Client: Which surface does my nanobody cover? The target is a bacterial VOC family protein.

Target: MAHKICHIEIVSHDLEGTKDFYSKVFNWQCNDLMPNYGGWVPAEGELGGGFRVEEKTPELQRTLIYIHVDNIDEMLGTITANGGTQVMPKTKISDEHGSFALFLDPSGTCVGIWSQE

Starting nanobody: QVQLQESGGGLVQAGGSLRLSCAASGSTTNFYRMGWYRQAPGKQRELVAVISVVGIYYADSVKGRFTISRDNAKNTVYLQMDSLRPEDTAVYYCNARGPMLLAIDYWGQGTQVTVSS

The two are predicted to dock like this:
């Protein structure tokens, strides 16, 4: 079965301004999660995501998607065997929020993978 | 706990070079970005360069003269500073930031760079 997108990160240089914009314009329920990371609460059955704080520069303005996988280390092996490049190893967020990794696809686009494990 | 240790600062003549190093140690060294900031006396801390999983950024004032790089095996970020100018005189601070719900900034103690004319 096809792996699903499970998380999106939108870059913000001004977390309060970003939360206000998406709340006002798109009626998202936005909140703070960490000093440099916010998020929105998705409606039931919809995709949620985070706001990653970065400097206001074109070089760092990248939206990231995260694809759900069963096993991160196994998938990283498959990714590198198929022309991808690991850029961040399996990293545990917490017991509640699982783990993720980051890779570059063969075109050089940064994408995430996530698993509860 | 995470610790960042800078080294490589010192006194140098204008036109000279220095290489700063910042070694990360502690409970996690999986940072989605590391960077260098500087603060001259009486001025606010300013961003110099960032190396991130999505790209590399340089401040306009240092672009073409400074190069940031990262050695994942040593958990160390470097700032090669060439063609130094007196206005580069500052305390240089290493910064690291974790991903997502780990997005806390960590700072080094700073290393003095003094460029004499």
């Amino acid at each position: 079965m096809a792996h699903k997108i499970c998380h999106i990160e939108i870059v913000s240089h001004d977390l309060e301004g970003t939360k206000d914009f998406y709340s006002k314009v798109f009626n998202w329920q936005c909140n703070d999660l960490m000093p440099n990371y916010g998020g929105w609460v998705p409606a039931e059955g919809e995709l949620g995501g985070g706001f990653r704080v970065e400097e206001k520069t074109p070089e760092l303005q990248r939206t990231l998607i995260y694809i759900h996988v069963d096993n991160i280390d196994e998938m990283l092996g498959t990714i590198t065997a198929n022309g991808g490049t690991q850029v961040m190893p399996k990293t545990k967020i917490s017991d509640e929020h699982g783990s993720f990794a980051l890779f570059l696809d063969p075109s050089g686009t940064c994408v995430g993978i996530w698993s509860q494990e | 706990q995470v610790q960042l240790q800078e080294s490589g600062g010192g006194l140098v003549q204008a036109g000279g070079s220095l290489r700063l190093s910042c070694a990360a140690s502690g409970s996690t060294t999986n940072f989605y970005r590391m960077g260098w900031y500087r603060q001259a006396p009486g001025k606010q801390r300013e961003l110099v360069a960032v190396i991130s999983v999505v790209g590399i950024y340089y401040a306009d004032s240092v672009k073409g003269r400074f190069t940031i790089s990262r050695d994942n095996a040593k958990n160390t970020v470097y700032l090669q500073m060439d063609s130094l100018r007196p206005e580069d005189t500052a305390v240089y601070y290493c910064n690291a930031r974790g991903p997502m719900l780990l997005a806390i900034d960590y700072w080094g103690q700073g290393t003095q760079v003094t460029v004499s004319s």

Consultant: It covers a stretch of strands and adjoining loops. Numbering is sequential along each chain. Binder CDR3 lies against the target's Y37, Y66, I93 and F100, CDR2 near its L60 and R62, and CDR1 reaches its E54 and E55. Every structure and outcome here is computed rather than measured.

Client: The first variant is G55D/M100F. In CDR2, G55 grazes target E59 and L60; in CDR3, M100 sits among target E9, Y37, Y66, I93 and F100. Is it a better binder than the start?

Consultant: Yes, it's predicted to be better, and becomes the running best. D55 forms a salt bridge with target R62, while the new ring fills much the same largely aromatic pocket, reaching target H7. Either swap could be responsible.

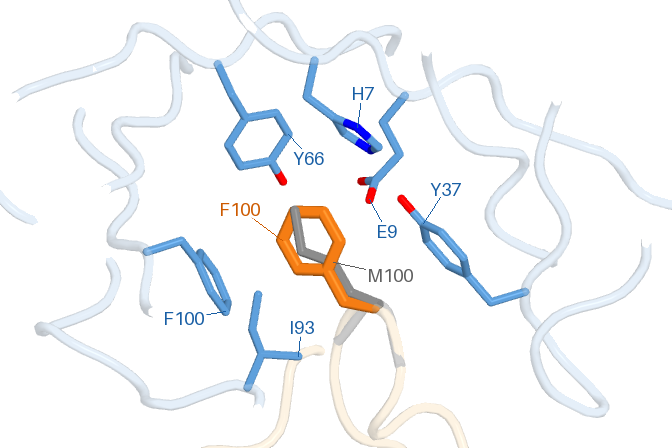
M100F beside target Y37, Y66, I93 and F100, with the old side chain gray, the new one orange and target residues blue. Throughout, dashed lines are the polar contacts of just the one model drawn; the text follows the consensus of the predictions, so the two can differ.

Client: Tell me whether D55G/F100G, removing that bridge and ring, binds better or worse.

Consultant: Far worse in the prediction, with no reliable placement on the target. The start manages with G55, which points to the emptied pocket.

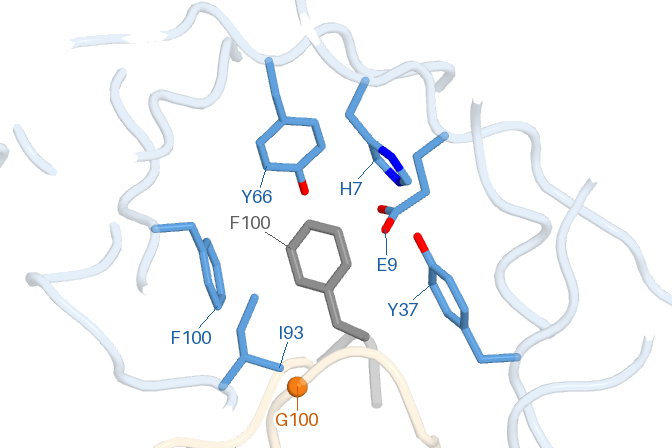
F100G overlaid on the earlier pose, near target Y37, Y66 and I93.

Client: In CDR1, N30 touches target P89 and hydrogen-bonds to T91. In CDR3, R97 touches target N36 and bonds to the target's V53 backbone. True or false: N30M/R97D weakens binding.

Consultant: True, predicted binding falls sharply. M30 rests on target M88, D97 makes no lasting contact, and binder R33 and Y37 lose their bonds to target E55. An aspartate plausibly suits that acidic neighborhood poorly.

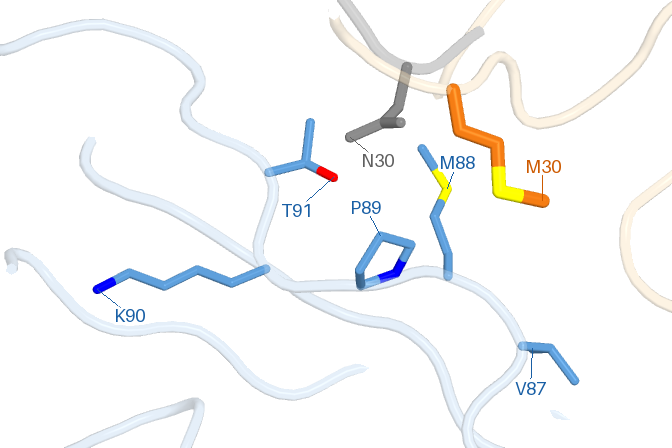
N30M beside target M88, P89 and T91.

Client: R97Q/F100M changes that arginine and the pocket ring. Is it better than the running best?

Consultant: No, it's modelled as much poorer. Q97 keeps the backbone bond and M100 occupies the pocket, but binder R33 loses its bridge to target E55. Methionine serves in the starting design, so I suspect the missing positive charge.

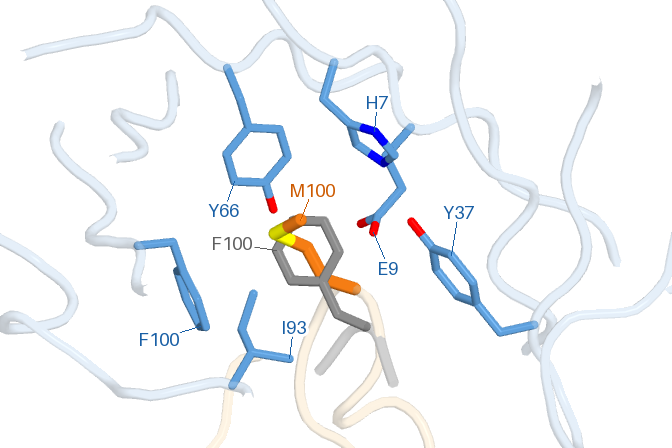
F100M among target H7, E9, Y66 and I93.

Client: And R97Q/F100G, at those same two contacts: better or worse?

Consultant: Far worse, with no dependable pose predicted. It differs from the previous variant only at position 100, so that side chain appears to anchor the binder.

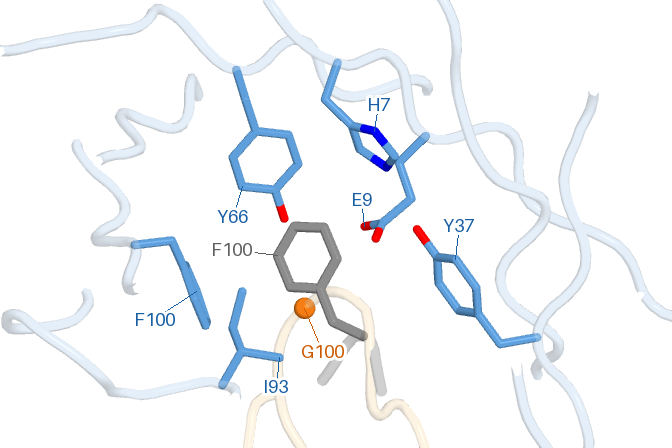
F100G with target Y37, Y66, I93 and F100.

Client: In CDR1, Y32 bonds to target R52 and lies against it and target L102. In CDR3, L101 touches target L33, M34 and H97. True or false: Y32G/L101I binds less well.

Consultant: True, by a wide predicted margin. G32 only brushes target M88, while I101 shifts to target L33, Y37 and I93. Losing the tyrosine's broad face seems the likelier cost.

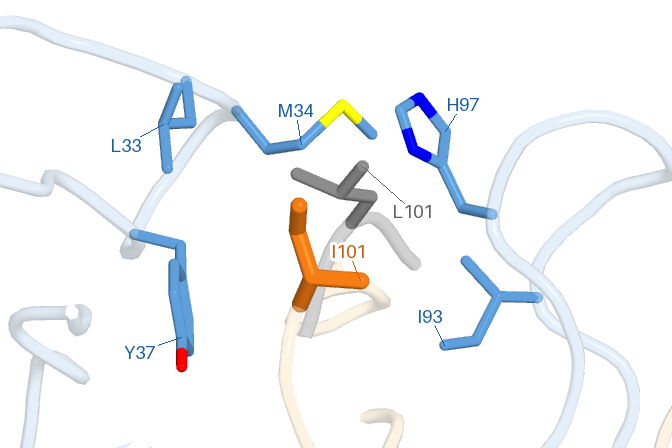
L101I near target L33, M34, Y37 and I93.

Client: R97Y/P99I replaces the arginine at target N36 and V53, and a CDR3 proline resting on target F100. Is that a better binder?

Consultant: No, it's computed to be far poorer. Y97 contacts target R52, V53 and E54, and I99 spreads across the target's hydrophobic L64, M88, F100 and L102. But binder Y32 loses target R52, and R33 loses its E55 bridge, so the added bulk may displace useful contacts.

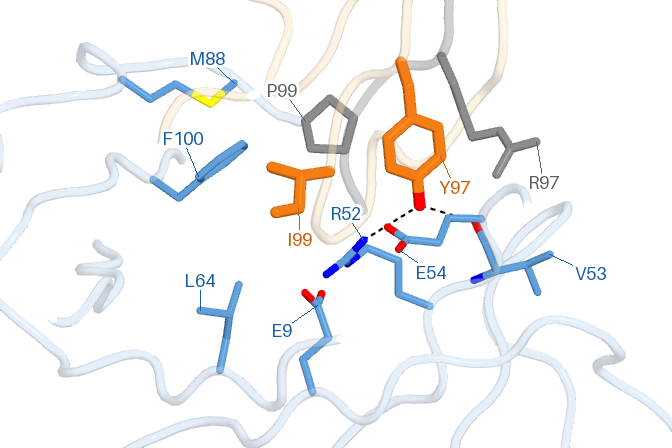
P99I and R97Y near target R52, E54, L64 and F100.

Client: N30W/Y32W/I56R changes the residues at target P89 and T91 and at target R52 and L102, plus a CDR2 isoleucine skimming target E59. Better or worse?

Consultant: Worse, as predicted. W30 lies on target M88 and P89 without the T91 bond. W32 covers target R52, L64 and L102 and bonds to E54, while R56 stays marginal. These contacts don't clearly explain the decline.

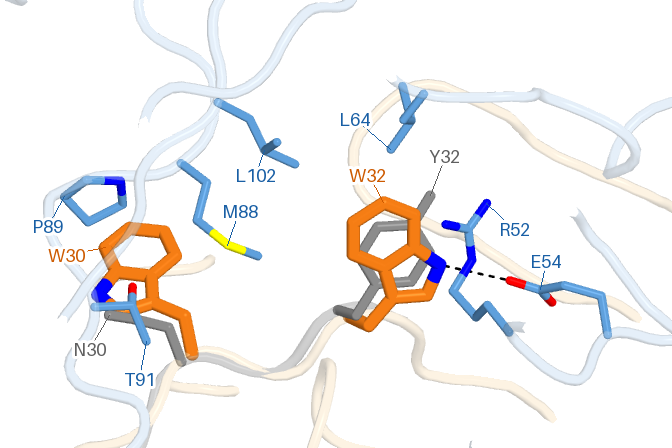
Y32W and N30W near target R52, E54, M88 and P89.

Client: True or false: N30S/F100D, changing the partner of target T91 and the pocket ring, weakens binding.

Consultant: True, heavily so in the model, and no trustworthy pose emerges. Burying aspartate in a greasy pocket beside target E9 is probably costly.

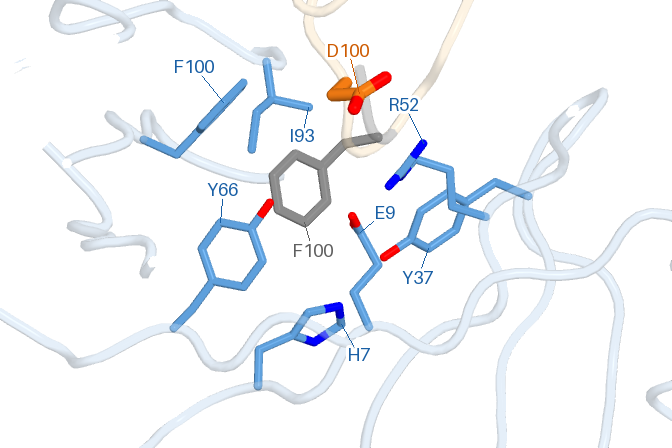
F100D among target E9, Y37, Y66 and I93.

Client: F100Y/A103L adds a hydroxyl to the pocket ring and enlarges a CDR3 alanine that touches target N36 and bonds to it through the backbone. Is it better?

Consultant: No, it's predicted to be much poorer, without a settled pose. The hydroxyl may fit badly or the leucine may crowd the loop; I can't separate them.

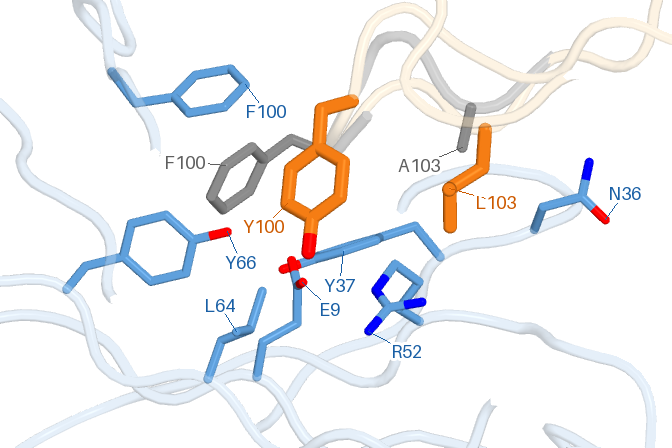
F100Y and A103L overlaid on the earlier pose, near target N36, Y37 and Y66.

Client: Tell me how N30R/F100L fares, again replacing the asparagine at target P89 and T91 and the pocket ring.

Consultant: Better, by prediction, so both swaps enter the running best. R30 lies along target M88 and P89. L100 contacts target E9, Y37, Y66, I93 and F100, and binder L101 gains target Y37. The pocket apparently needs hydrophobic bulk but not a ring, though neither swap earns sole credit.

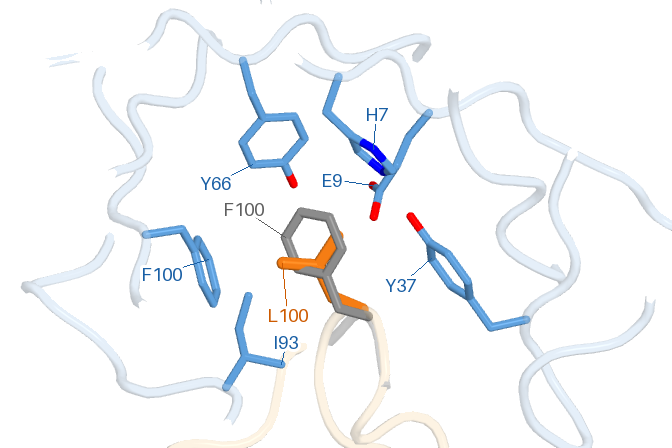
F100L among target E9, Y37, Y66 and I93.

Client: R30Y/A103W/D105Q changes that new arginine and two CDR3 residues bonded to target N36. True or false: binding suffers.

Consultant: True, it's expected to bind less well. Y30 bonds to the target's V87 backbone and W103 reaches target Y37, R52 and E54, but the bonds to N36 go. Those may matter more than extra surface.

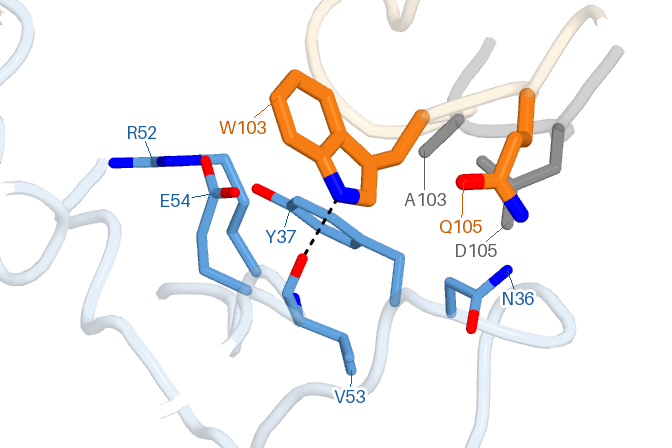
A103W and D105Q near target N36, Y37 and R52.

Client: Is D55G/L100G better? It removes the bridge to target R62 and the pocket leucine.

Consultant: No, it's far poorer in the prediction and has no convincing pose, as with the earlier glycines at 100. An empty pocket is again the likely cause.

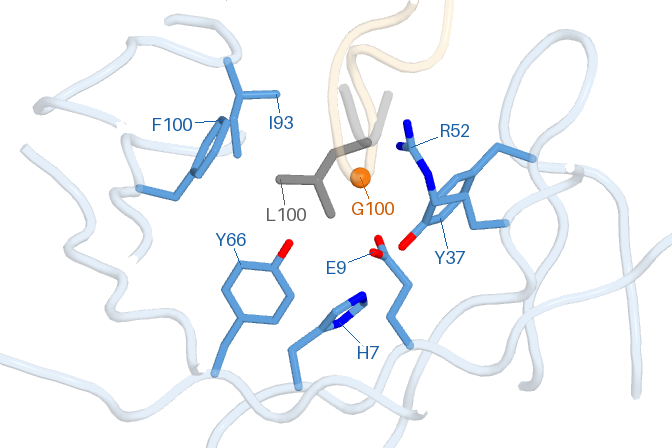
L100G with target Y37, Y66, I93 and F100.

Client: In CDR2, V50 now just brushes target L60, and D105 bonds to target N36. Does V50L/D105E bind better or worse?

Consultant: Much worse, as modelled. L50 presses on target E55 and L60, binder R33 loses its E55 bridge, and E105 hardly reaches N36. Leucine may crowd the bridge, and glutamate may be too long for the hydrogen bond.

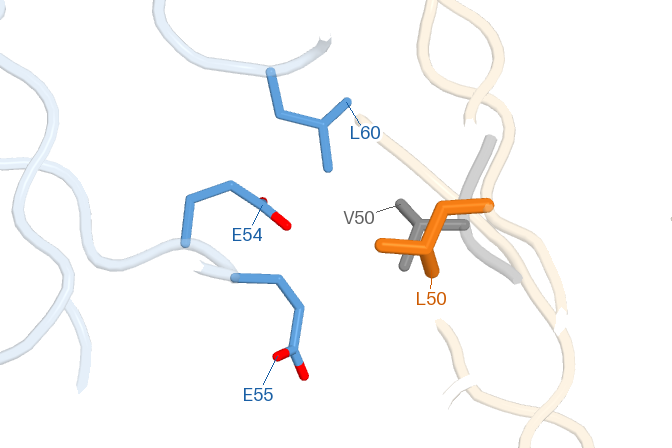
V50L beside target E54, E55 and L60.

Client: In CDR1, T29 skims target T91 and K92. In CDR3, P99 touches target M88 and F100, and I104 touches target M34. True or false: T29E/P99V/I104E binds less well.

Consultant: False; it's predicted to bind better, and all three carry forward. E29 meets target P89, V99 contacts target R52 and F100, and E104 scarcely touches anything. Binder R97 now bridges to target E54 and E55, which may help, but no single swap explains the gain.

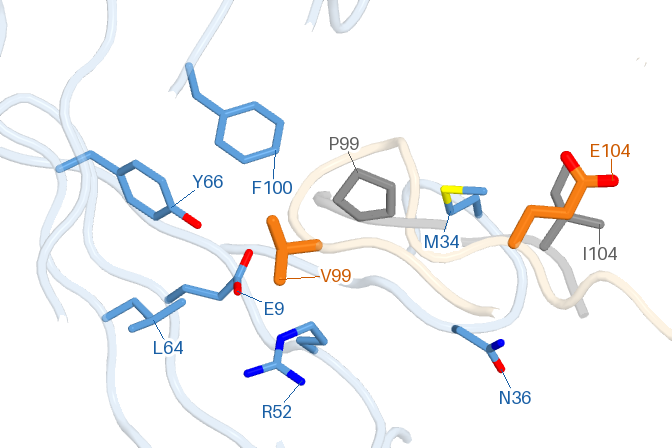
P99V and I104E near target M34, N36, R52 and F100.

Client: R97Q/V99L/L100F replaces that bridging arginine, the valine at target R52 and F100, and the pocket leucine. Is it better than the running best?

Consultant: No, it's computed to be far poorer. L99 and the ring both nestle in extensively, yet Q97 keeps only the backbone bond, and binder R33, Y37 and L47 lose their E55 contacts. Disruption at the target's acidic patch probably outweighs the packing.

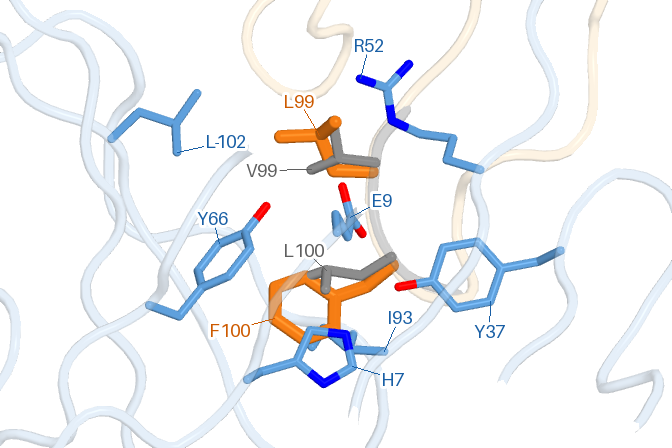
L100F and V99L near target E9, R52, Y66 and I93.

Client: In CDR2, Y57 rests on target T57 and E59. Is Y57W/R97T/L100D, which also changes the bridging arginine and pocket leucine, better or worse?

Consultant: Far worse, with no credible pose predicted. Losing the arginine and burying an acid both echo earlier setbacks, so W57 can't be judged.

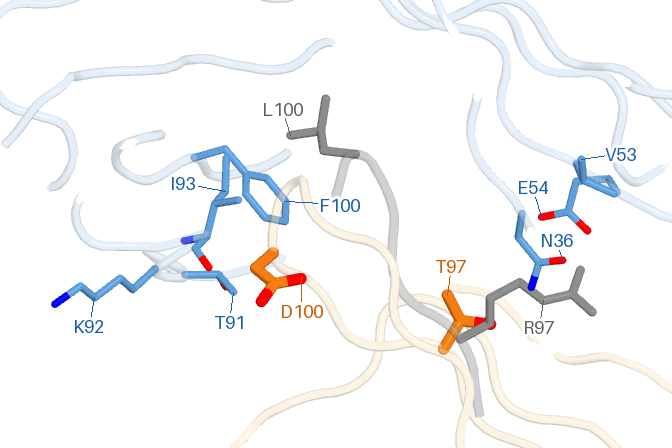
L100D and R97T overlaid on the earlier pose, near target E54, I93 and F100.

Client: In CDR1, F31 grazes target M88. In CDR2, V54 touches target R62, L104 and C110; in CDR3, L102 touches target I93 and F100. True or false: F31L/V54I/L102M weakens binding.

Consultant: True, predicted binding drops. L31 stays peripheral, I54 loses target L104, and M102 adds target T91. Such modest shifts leave the cause unclear.

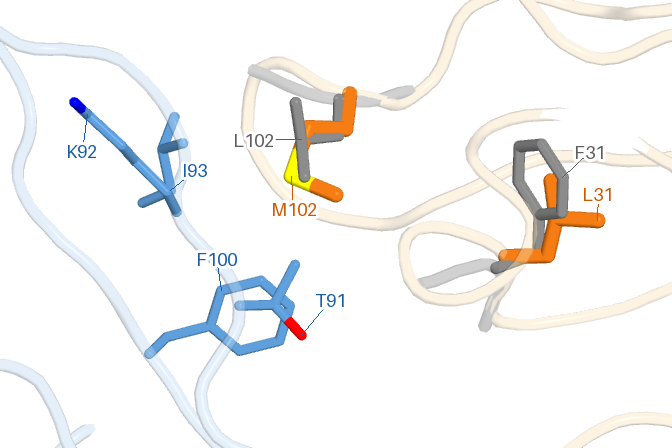
L102M and F31L near target T91, I93 and F100.

Client: Which design is best overall?

Consultant: The one carrying T29E/N30R/G55D/P99V/M100L/I104E. It has a confident modelled interface and is predicted to bind far better than the start.

Final nanobody: QVQLQESGGGLVQAGGSLRLSCAASGSTERFYRMGWYRQAPGKQRELVAVISVVDIYYADSVKGRFTISRDNAKNTVYLQMDSLRPEDTAVYYCNARGVLLLAEDYWGQGTQVTVSS

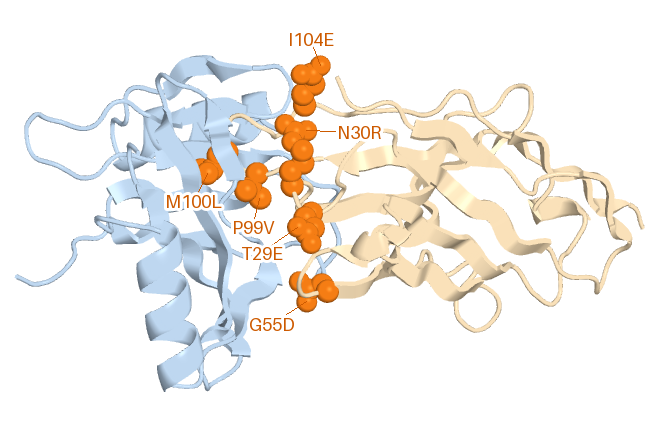
The final complex, target pale blue and binder pale orange, with side chains that differ from the start as orange spheres.

Client: What does this target want from a binder?

Consultant: The predictions favor a sizeable hydrophobic side chain at binder position 100, such as leucine or phenylalanine, in the pocket formed by target Y66, I93 and F100. They favor arginines at 33 and 97 facing target E54 and E55, tyrosine at 32 against target R52, and aspartate at 55 opposite target R62. Binder A103 and D105 hold target N36, with compact residues at 50 and 99.

They disfavor glycine or aspartate in the pocket, replacing R97, and added bulk that disturbs the bonds to target E55 or N36. Since the swaps come in groups, most of these preferences are inferences.